Designing a nanobody against an AtuA-like ferredoxin-fold protein

The surface this nanobody covers is made mostly of beta strands, with one short loop, and it mixes charged, polar and hydrophobic side chains. It belongs to an AtuA-like ferredoxin-fold domain-containing protein, and the sequence here may be just one domain.

Target sequence: MGATLRVADIAHGRSGDKGDICNVGIVAYDRAGYELLCRELTEEKVAAHFGDLVRGAVTRYELPGIISLNFVLTGALDGGGTQSLRSDHLGKTMYAWLLRMELPDDPGVTRYPSGPEAEVRA

Starting nanobody: QVQLVESGGGLVQAGGSLRLSCAASGYIDSLLFMGWYRQAPGKERELVAGINIFVDYTYYADSVKGRFTISRDNAKNTVYLQMNSLKPEDTAVYYCAALLLRSGNQYYWGQGTQVTVSS

Co-folded model of the target and the binder:
């Protein structure tokens, strides 16, 4: 398979913030995708992916009944003492950054169309 | 400790409606998830509807889409399940479930409320 597997290929997301905490919800399209996400989206890998955008901890919560993971990020928006206007926007878009994370290829999962470039190439 | 109390179950004719409530009480800091599961005799417990509270995302099982609506009251830590166009196959014990930010991955469960739909 030529295309790199990304979280967006097997899940969708949404994020929001409250104070200096950002919650990123990732909802898999099916159970096989959810199982891959559970194996690959460890707190350590997610923290590394966000890098300097998250100064605190990443804590993973599992919602297997709705095939979803939540990542609670502290220090993500620097809302406690910064004048950064980007912090207000980052809370609403952090899920999009997580959706770009690369995953090991897995022939056992189904990829779902995620954008126009995939449709053009098909 | 957190307690979940379900109410609103009962006996109803096919085509009728019921509204279930689940109130979470006790030491509640932040809820991540609340939802409804059901278990019919001889079947496994299945998710019916749930809310990822922090990101306001709702989920419905295919068998109930268009008929059931989950909603919540933030001020009271209460979730509701409006069940319309009920069918005999909806007969089950309905359980409320919750996940809290500080409970790790430990879910809380209610005791269940019986819903019986007669033909």
């Amino acid at each position: 398979m030529g295309a790199t597997l990304r979280v967006a290929d097997i899940a969708h997301g949404r994020s929001g913030d409250k104070g200096d905490i950002c919650n990123v919800g990732i909802v898999a399209y099916d159970r096989a995708g959810y199982e891959l996400l559970c194996r690959e989206l460890t707190e350590e890998k997610v923290a590394a992916h966000f890098g300097d955008l998250v100064r605190g901890a990443v804590t993973r919560y599992e919602l297997p009944g709705i095939i979803s993971l939540n990542f609670v990020l502290t220090g993500a928006l620097d809302g406690g003492g910064t004048q950064s206007l980007r912090s207000d926007h980052l809370g609403k878009t952090m899920y999009a950054w997580l959706l770009r994370m690369e995953l090991p290829d897995d022939p056992g999962v189904t990829r779902y169309p995620s954008g126009p470039e995939a449709e053009v190439r098909a | 400790q957190v307690q979940l109390v379900e109410s609103g179950g009962g006996l109803v004719q096919a085509g009728g409606s019921l509204r279930l409530s689940c109130a979470a009480s006790g030491y509640i800091d932040s809820l991540l998830f609340m939802g409804w599961y059901r278990q019919a005799p001889g079947k496994e417990r299945e998710l019916v509807a749930g809310i990822n509270i922090f990101v306001d995302y709702t989920y419905y099982a295919d068998s109930v889409k268009g008929r059931f609506t989950i909603s919540r009251d933030n001020a009271k830590n209460t979730v509701y399940l409006q069940m319309n166009s009920l069918k005999p196959e909806d007969t089950a014990v309905y359980y409320c479930a919750a996940l809290l930010l500080r409970s790790g991955n430990q879910y809380y469960w209610g005791q269940g409320t019986q819903v019986t739909v007669s033909s």

All structures and binding changes are computed, not measured, and reflect how a structure prediction model judges each interface. Residues are numbered sequentially along each chain, without an antibody numbering scheme. Each design makes replacements in the running best, initially the starting nanobody.

1. Problem: Binder Tyr57 rests against target Val27, and binder Tyr107 hydrogen-bonds to the backbone of target Glu62. What do Y57V and Y107N do? Solution: Predicted affinity is lower, so the starting design stays. The model cannot place this variant reliably, but both shorter side chains may fall short of their partners.

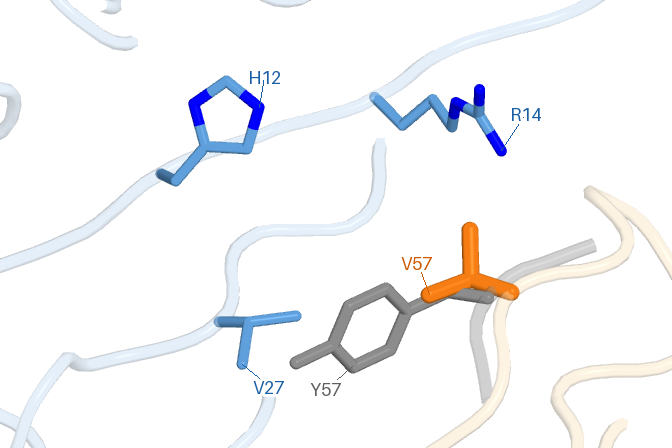
Y57V, with the old side chain gray, the new one orange, and target His12, Arg14 and Val27 blue. Dashes in these pictures mark polar contacts in a single prediction; the text counts only contacts that most of the models share.

2. Problem: Binder Leu32 and Leu99 both touch target Tyr61, while binder Tyr57 meets target Val27. How do L32I, Y57L and L99F fare? Solution: The calculation disfavors them. No dependable pose emerges. All three new residues are hydrophobic, which suggests that shape also matters.

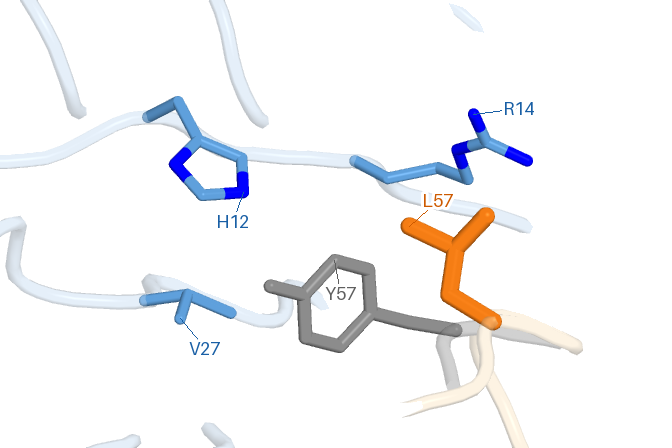
Y57L, overlaid on the earlier pose, with target His12, Arg14 and Val27.

3. Problem: Binder Leu32 touches target Tyr61, and binder Asn105 lies against target Glu62, hydrogen-bonding to its backbone. What follows from L32V and N105A? Solution: Predicted affinity drops. The new geometry is uncertain, though valine has less reach and alanine's side chain cannot hydrogen-bond, so either could contribute.

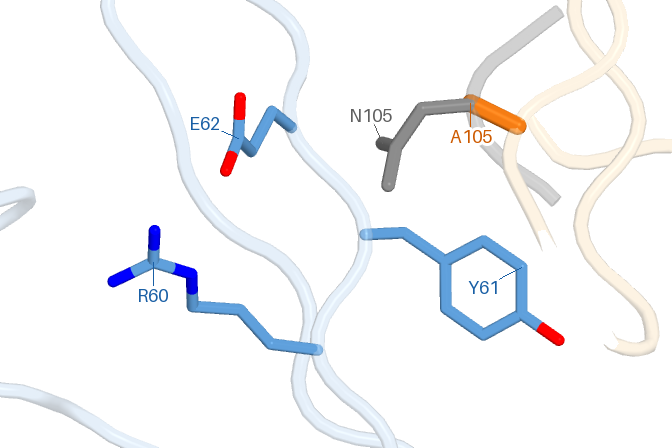
N105A, superimposed on the earlier pose, with target Arg60, Tyr61 and Glu62.

4. Problem: In CDR2, binder Asn52 touches target Leu63 and hydrogen-bonds to target Asn70, while binder Phe54 covers target Lys18 and Asn23. What about N52Y with F54T? Solution: The pair is disfavored by the calculation. Its placement is unresolved; tyrosine may crowd one site while threonine underfills the other.

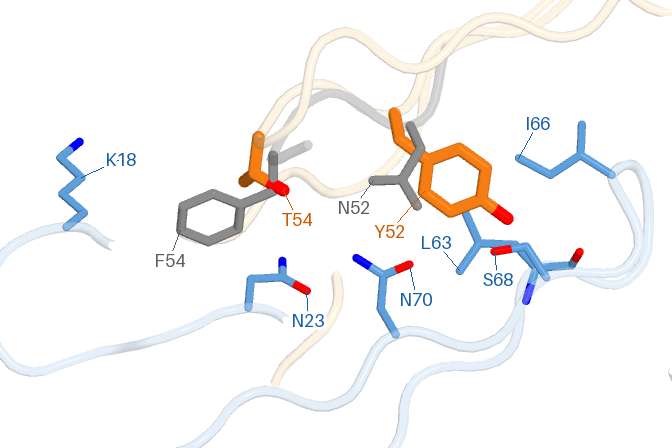
N52Y and F54T, overlaid on the earlier pose, with target Lys18, Asn23, Leu63 and Asn70.

5. Problem: Binder Asn52 contacts target Leu63 and Asn70. Binder Leu99 leans on target Tyr61, which binder Leu100 only grazes. How do N52D, L99E and L100G compare? Solution: Predicted affinity is much lower. There is no trustworthy pose, but negative charges are probably costly beside hydrophobic partners, and glycine may loosen CDR3.

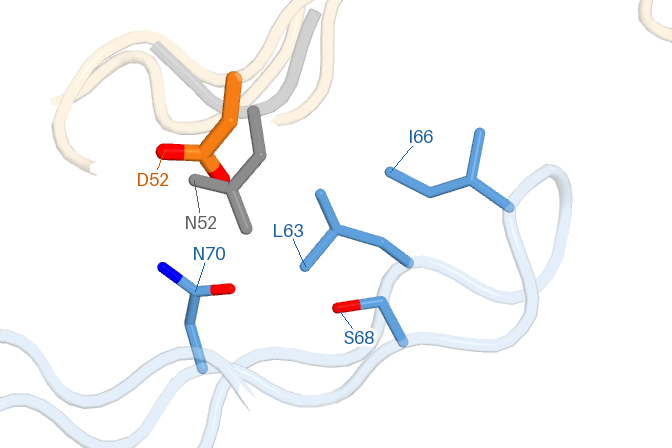
N52D, set onto the earlier pose, with target Leu63, Ile66, Ser68 and Asn70.

6. Problem: Binder Phe33 covers target Leu63 and Ile66, binder Tyr57 meets target Val27, and binder Asn105 hydrogen-bonds to target Glu62. What happens with F33Y, Y57H and N105R? Solution: Predicted affinity is about unchanged, and the starting design remains the running best. The binder's Tyr33 and His57 keep the same partners, suggesting that other rings can serve. Its Arg105 finds no lasting contact, so that hydrogen bond may be dispensable.

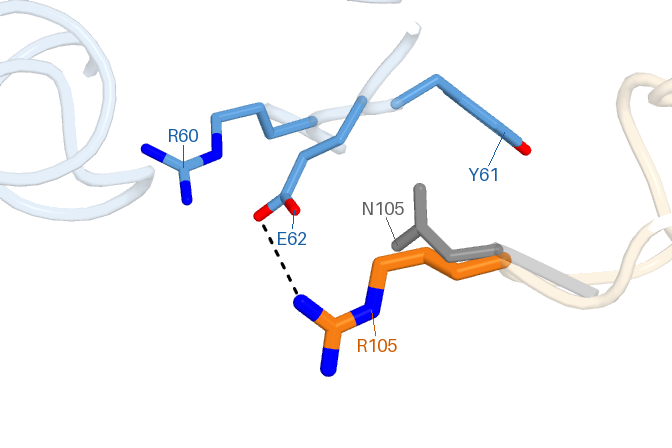
N105R with target Arg60, Tyr61 and Glu62.

7. Problem: Binder Phe54 covers target Lys18 and Asn23, binder Asp56 brushes target Arg14, and binder Tyr59 touches target Ile66. What do F54Y, D56T and Y59W bring? Solution: The calculation disfavors this design. The added bulk may fit poorly, but the pose is too uncertain to tell.

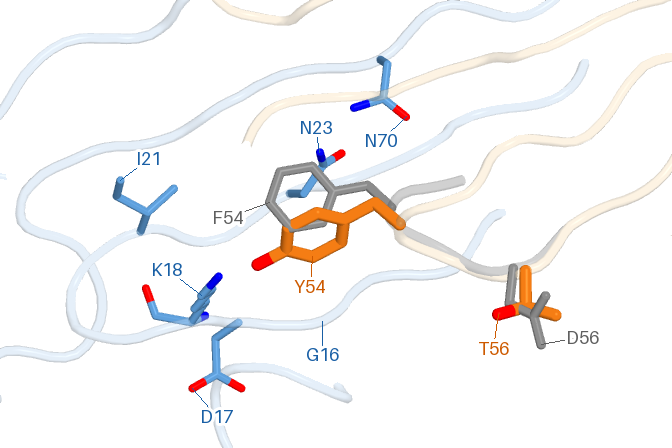
F54Y and D56T with target Gly16, Asp17, Lys18 and Asn23.

8. Problem: Binder Leu32 sits against target Tyr61, and binder Tyr59 against target Ile66. How does L32E with Y59F perform? Solution: Predicted affinity falls sharply. The model settles on no clear arrangement. A charge against an aromatic ring seems a likelier cause than a missing hydroxyl, though neither is tested alone.

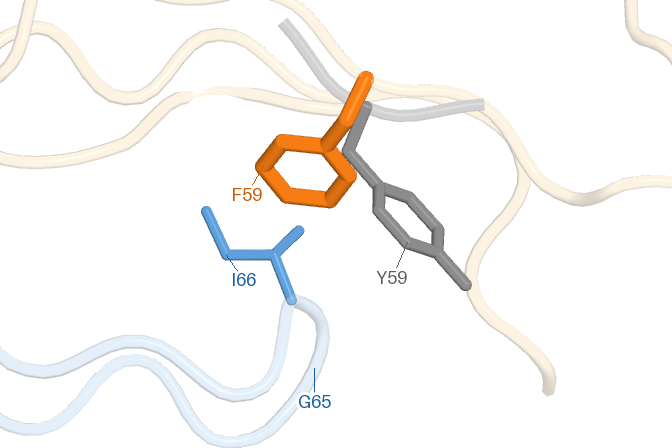
Y59F, overlaid on the earlier pose, with target Gly65 and Ile66.

9. Problem: Binder Asn52 touches target Leu63 and hydrogen-bonds to target Asn70, and binder Phe54 covers target Lys18 and Asn23. What comes of N52I and F54L? Solution: Predicted affinity is much higher, and both replacements enter the running best. Binder Ile52 gives up the hydrogen bond but nestles against target Leu63, Ile66 and Asn70. Binder Leu54 keeps target Asn23, which binder Val55 now also touches. Isoleucine plausibly suits this hydrophobic patch better than asparagine, although the two replacements cannot be credited separately.

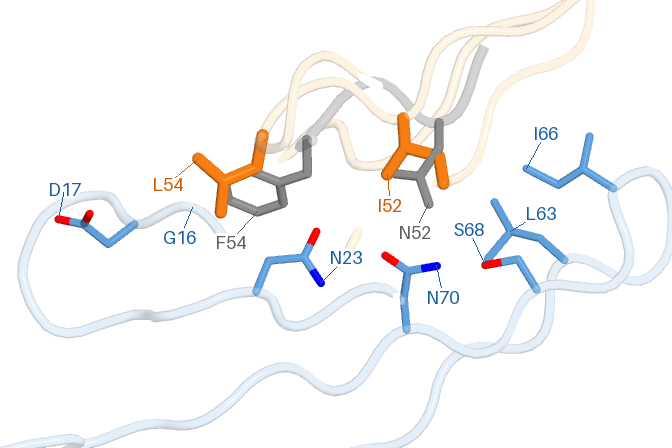
N52I and F54L with target Asn23, Leu63, Ile66 and Asn70.

10. Problem: Binder Leu32 touches target Tyr61, binder Asp56 skims target Arg14, and binder Tyr57 now spans target His12 and Val27. What about L32P, D56G and Y57R? Solution: The design is strongly disfavored by the calculation and is dropped. Its contacts cannot be read reliably. Proline and glycine may disturb the binder's loops, and arginine may be repelled by target Arg14.

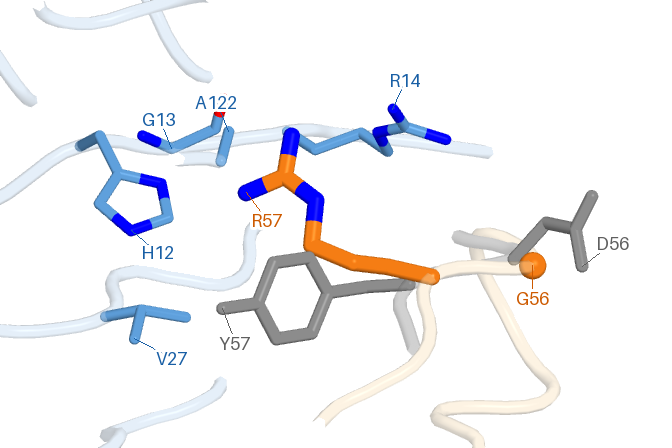
Y57R and D56G, superimposed on the earlier pose, with target His12, Arg14 and Val27.

11. Problem: Binder Tyr59 touches target Ile66. Binder Leu101 contacts target Tyr61 and Val72, and its backbone hydrogen-bonds to that tyrosine. How do Y59E and L101I fare? Solution: The calculation favors them, and both are carried forward. Binder Glu59 still touches target Ile66. Binder Ile101 retains the backbone bond and target Val72, while its packing against target Tyr61 drops away. These contacts do not explain the gain.

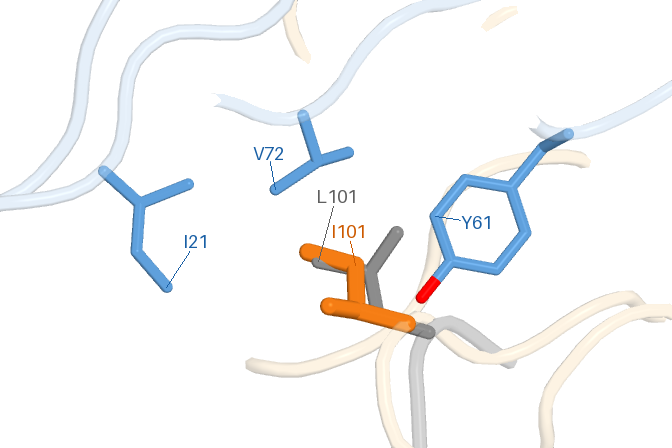
L101I with target Ile21, Tyr61 and Val72.

12. Problem: Binder Phe33 covers target Leu63 and Ile66, and binder Leu99 meets target Tyr61. What do F33I and L99I do? Solution: Predicted affinity is far lower, so neither is kept. No reliable pose results. Side chains that branch next to the backbone may cover these partners poorly.

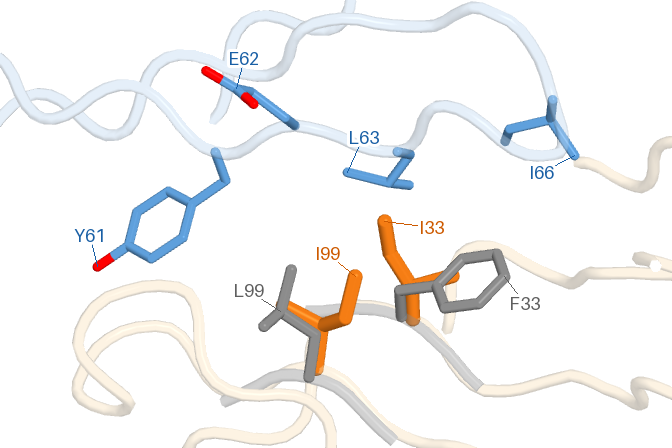
F33I and L99I, overlaid on the earlier pose, with target Tyr61, Leu63 and Ile66.

13. Problem: Starting from those same contacts, how do F33V and L99Y compare? Solution: The calculation strongly disfavors them too, and placement is again uncertain. Both designs remove the ring at binder position 33, where tyrosine is tolerated. That hints at a need for an aromatic residue, but both also alter binder Leu99.

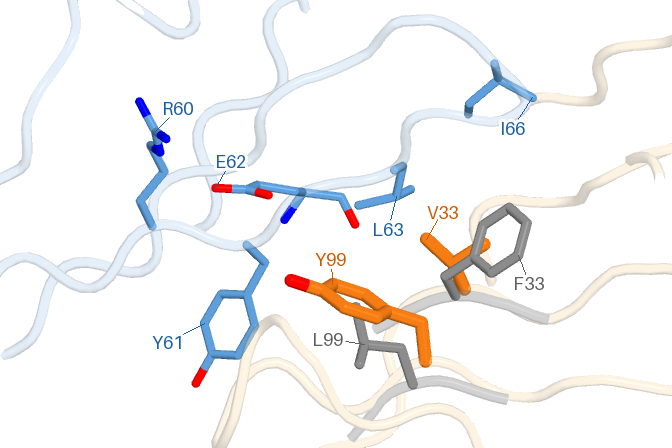
L99Y and F33V, set onto the earlier pose, with target Tyr61, Leu63 and Ile66.

14. Problem: Binder Leu54 currently touches target Lys18 and Asn23. Binder Val55 contacts target Arg14 and Ser15, with a backbone hydrogen bond to the former, and binder Arg102 grazes target Ile21 and Tyr61. What follows from L54F, V55F and R102G? Solution: Predicted affinity is higher, making this the running best. Binder Phe54 spreads over target Gly16, Asp17, Lys18 and Asn23, and binder Phe55 over target Arg14, Ser15 and Asn23, without the earlier hydrogen bond. The backbone of binder Gly102 bonds to target Tyr61, while binder Ile52 loses target Asn70. Broader coverage and the new bond may together outweigh the losses.

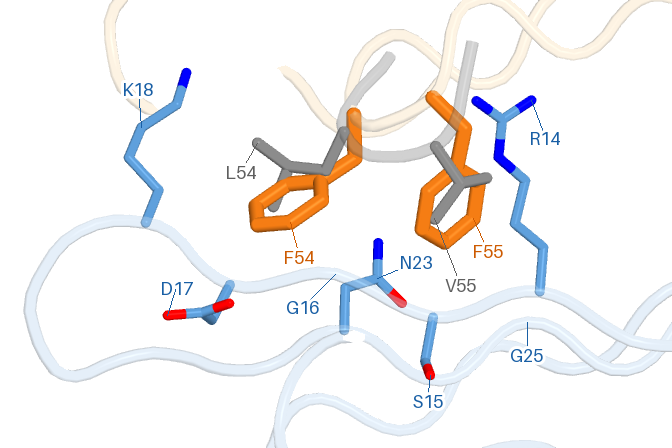
V55F and L54F with target Arg14 through Lys18 and Asn23.

15. Problem: Binder Phe55 covers target Arg14, Ser15 and Asn23. Binder Gly102 hydrogen-bonds to target Tyr61, which binder Gly104 hardly reaches. What happens with F55V, G102R and G104P? Solution: Predicted affinity drops steeply, and the running best stands. The model finds no convincing pose. The two reversions may undo useful contacts, and proline may strain CDR3.

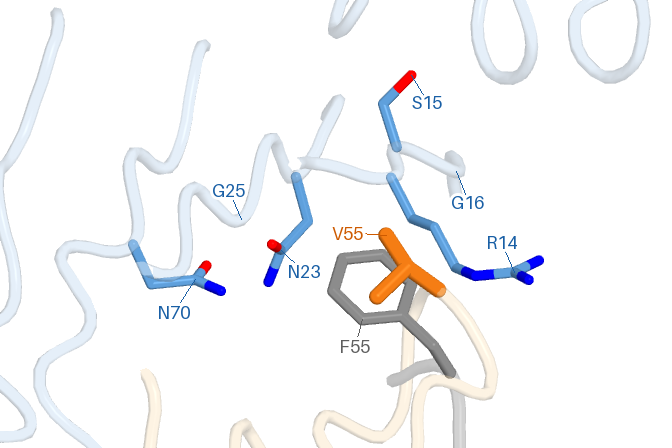
F55V with target Arg14, Ser15 and Asn23.

16. Problem: Binder Phe54 lies across target Gly16, Asp17, Lys18 and Asn23, and binder Tyr57 across target His12 and Val27. How do F54Y and Y57F perform? Solution: The pair is disfavored by the calculation and is not kept. Binder Tyr54 holds only target Lys18 and Asn23, binder Phe57 keeps both partners, and binder Leu32 picks up target Asn70. The added hydroxyl may shift the ring at position 54, though the hydroxyl removed at 57 could also matter.

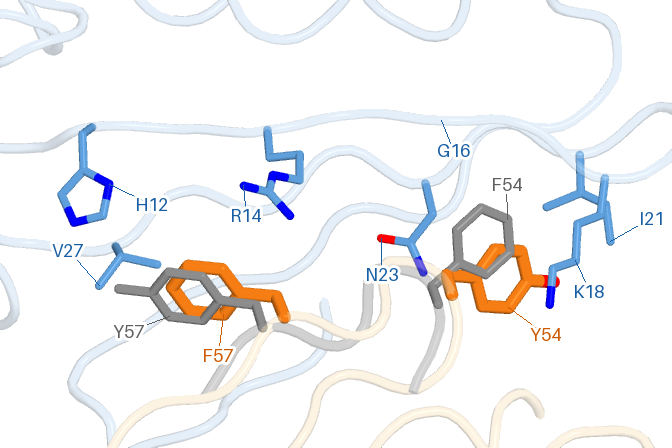
F54Y and Y57F with target His12, Gly16, Lys18, Asn23 and Val27.

The overall best is design 14, with much higher predicted affinity than the start and a confidently modelled interface. It carries N52I, V55F, Y59E, L101I and R102G, and binder position 54 is back to phenylalanine.

Final nanobody: QVQLVESGGGLVQAGGSLRLSCAASGYIDSLLFMGWYRQAPGKERELVAGIIIFFDYTEYADSVKGRFTISRDNAKNTVYLQMNSLKPEDTAVYYCAALLIGSGNQYYWGQGTQVTVSS

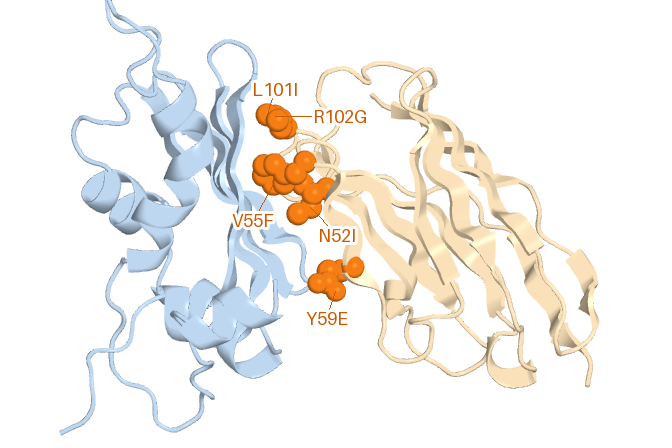
The final complex, with the target pale blue, the binder pale orange, and side chains that differ from the start as orange spheres.

The predictions favor a binder that covers three areas, though the preferences are inferred from grouped replacements. On target Leu63 and Ile66, they favor an aromatic ring at binder position 33 and isoleucine at 52. The binder's framework Leu47 supports this patch, and its position 59 accepts glutamate.

Along target Arg14 through Lys18 and Asn23, they favor phenylalanines at binder positions 54 and 55. Nearby, target Val27 appears suited by a polar ring, tyrosine or histidine, at binder position 57.

Around target Tyr61 and Val72, they favor the binder's aliphatic Leu32, Leu99 and Ile101, with its Gly102 supplying a backbone hydrogen bond. Binder Asn105 and Tyr107 add bonds to the backbone of target Glu62.

The binder changes to avoid, going by the disfavored designs, are replacing either leucine at 32 or 99, especially with a charge, removing the ring at 33 or 57, placing aspartate or tyrosine at 52, placing tyrosine at 54, and putting proline in the contact loops.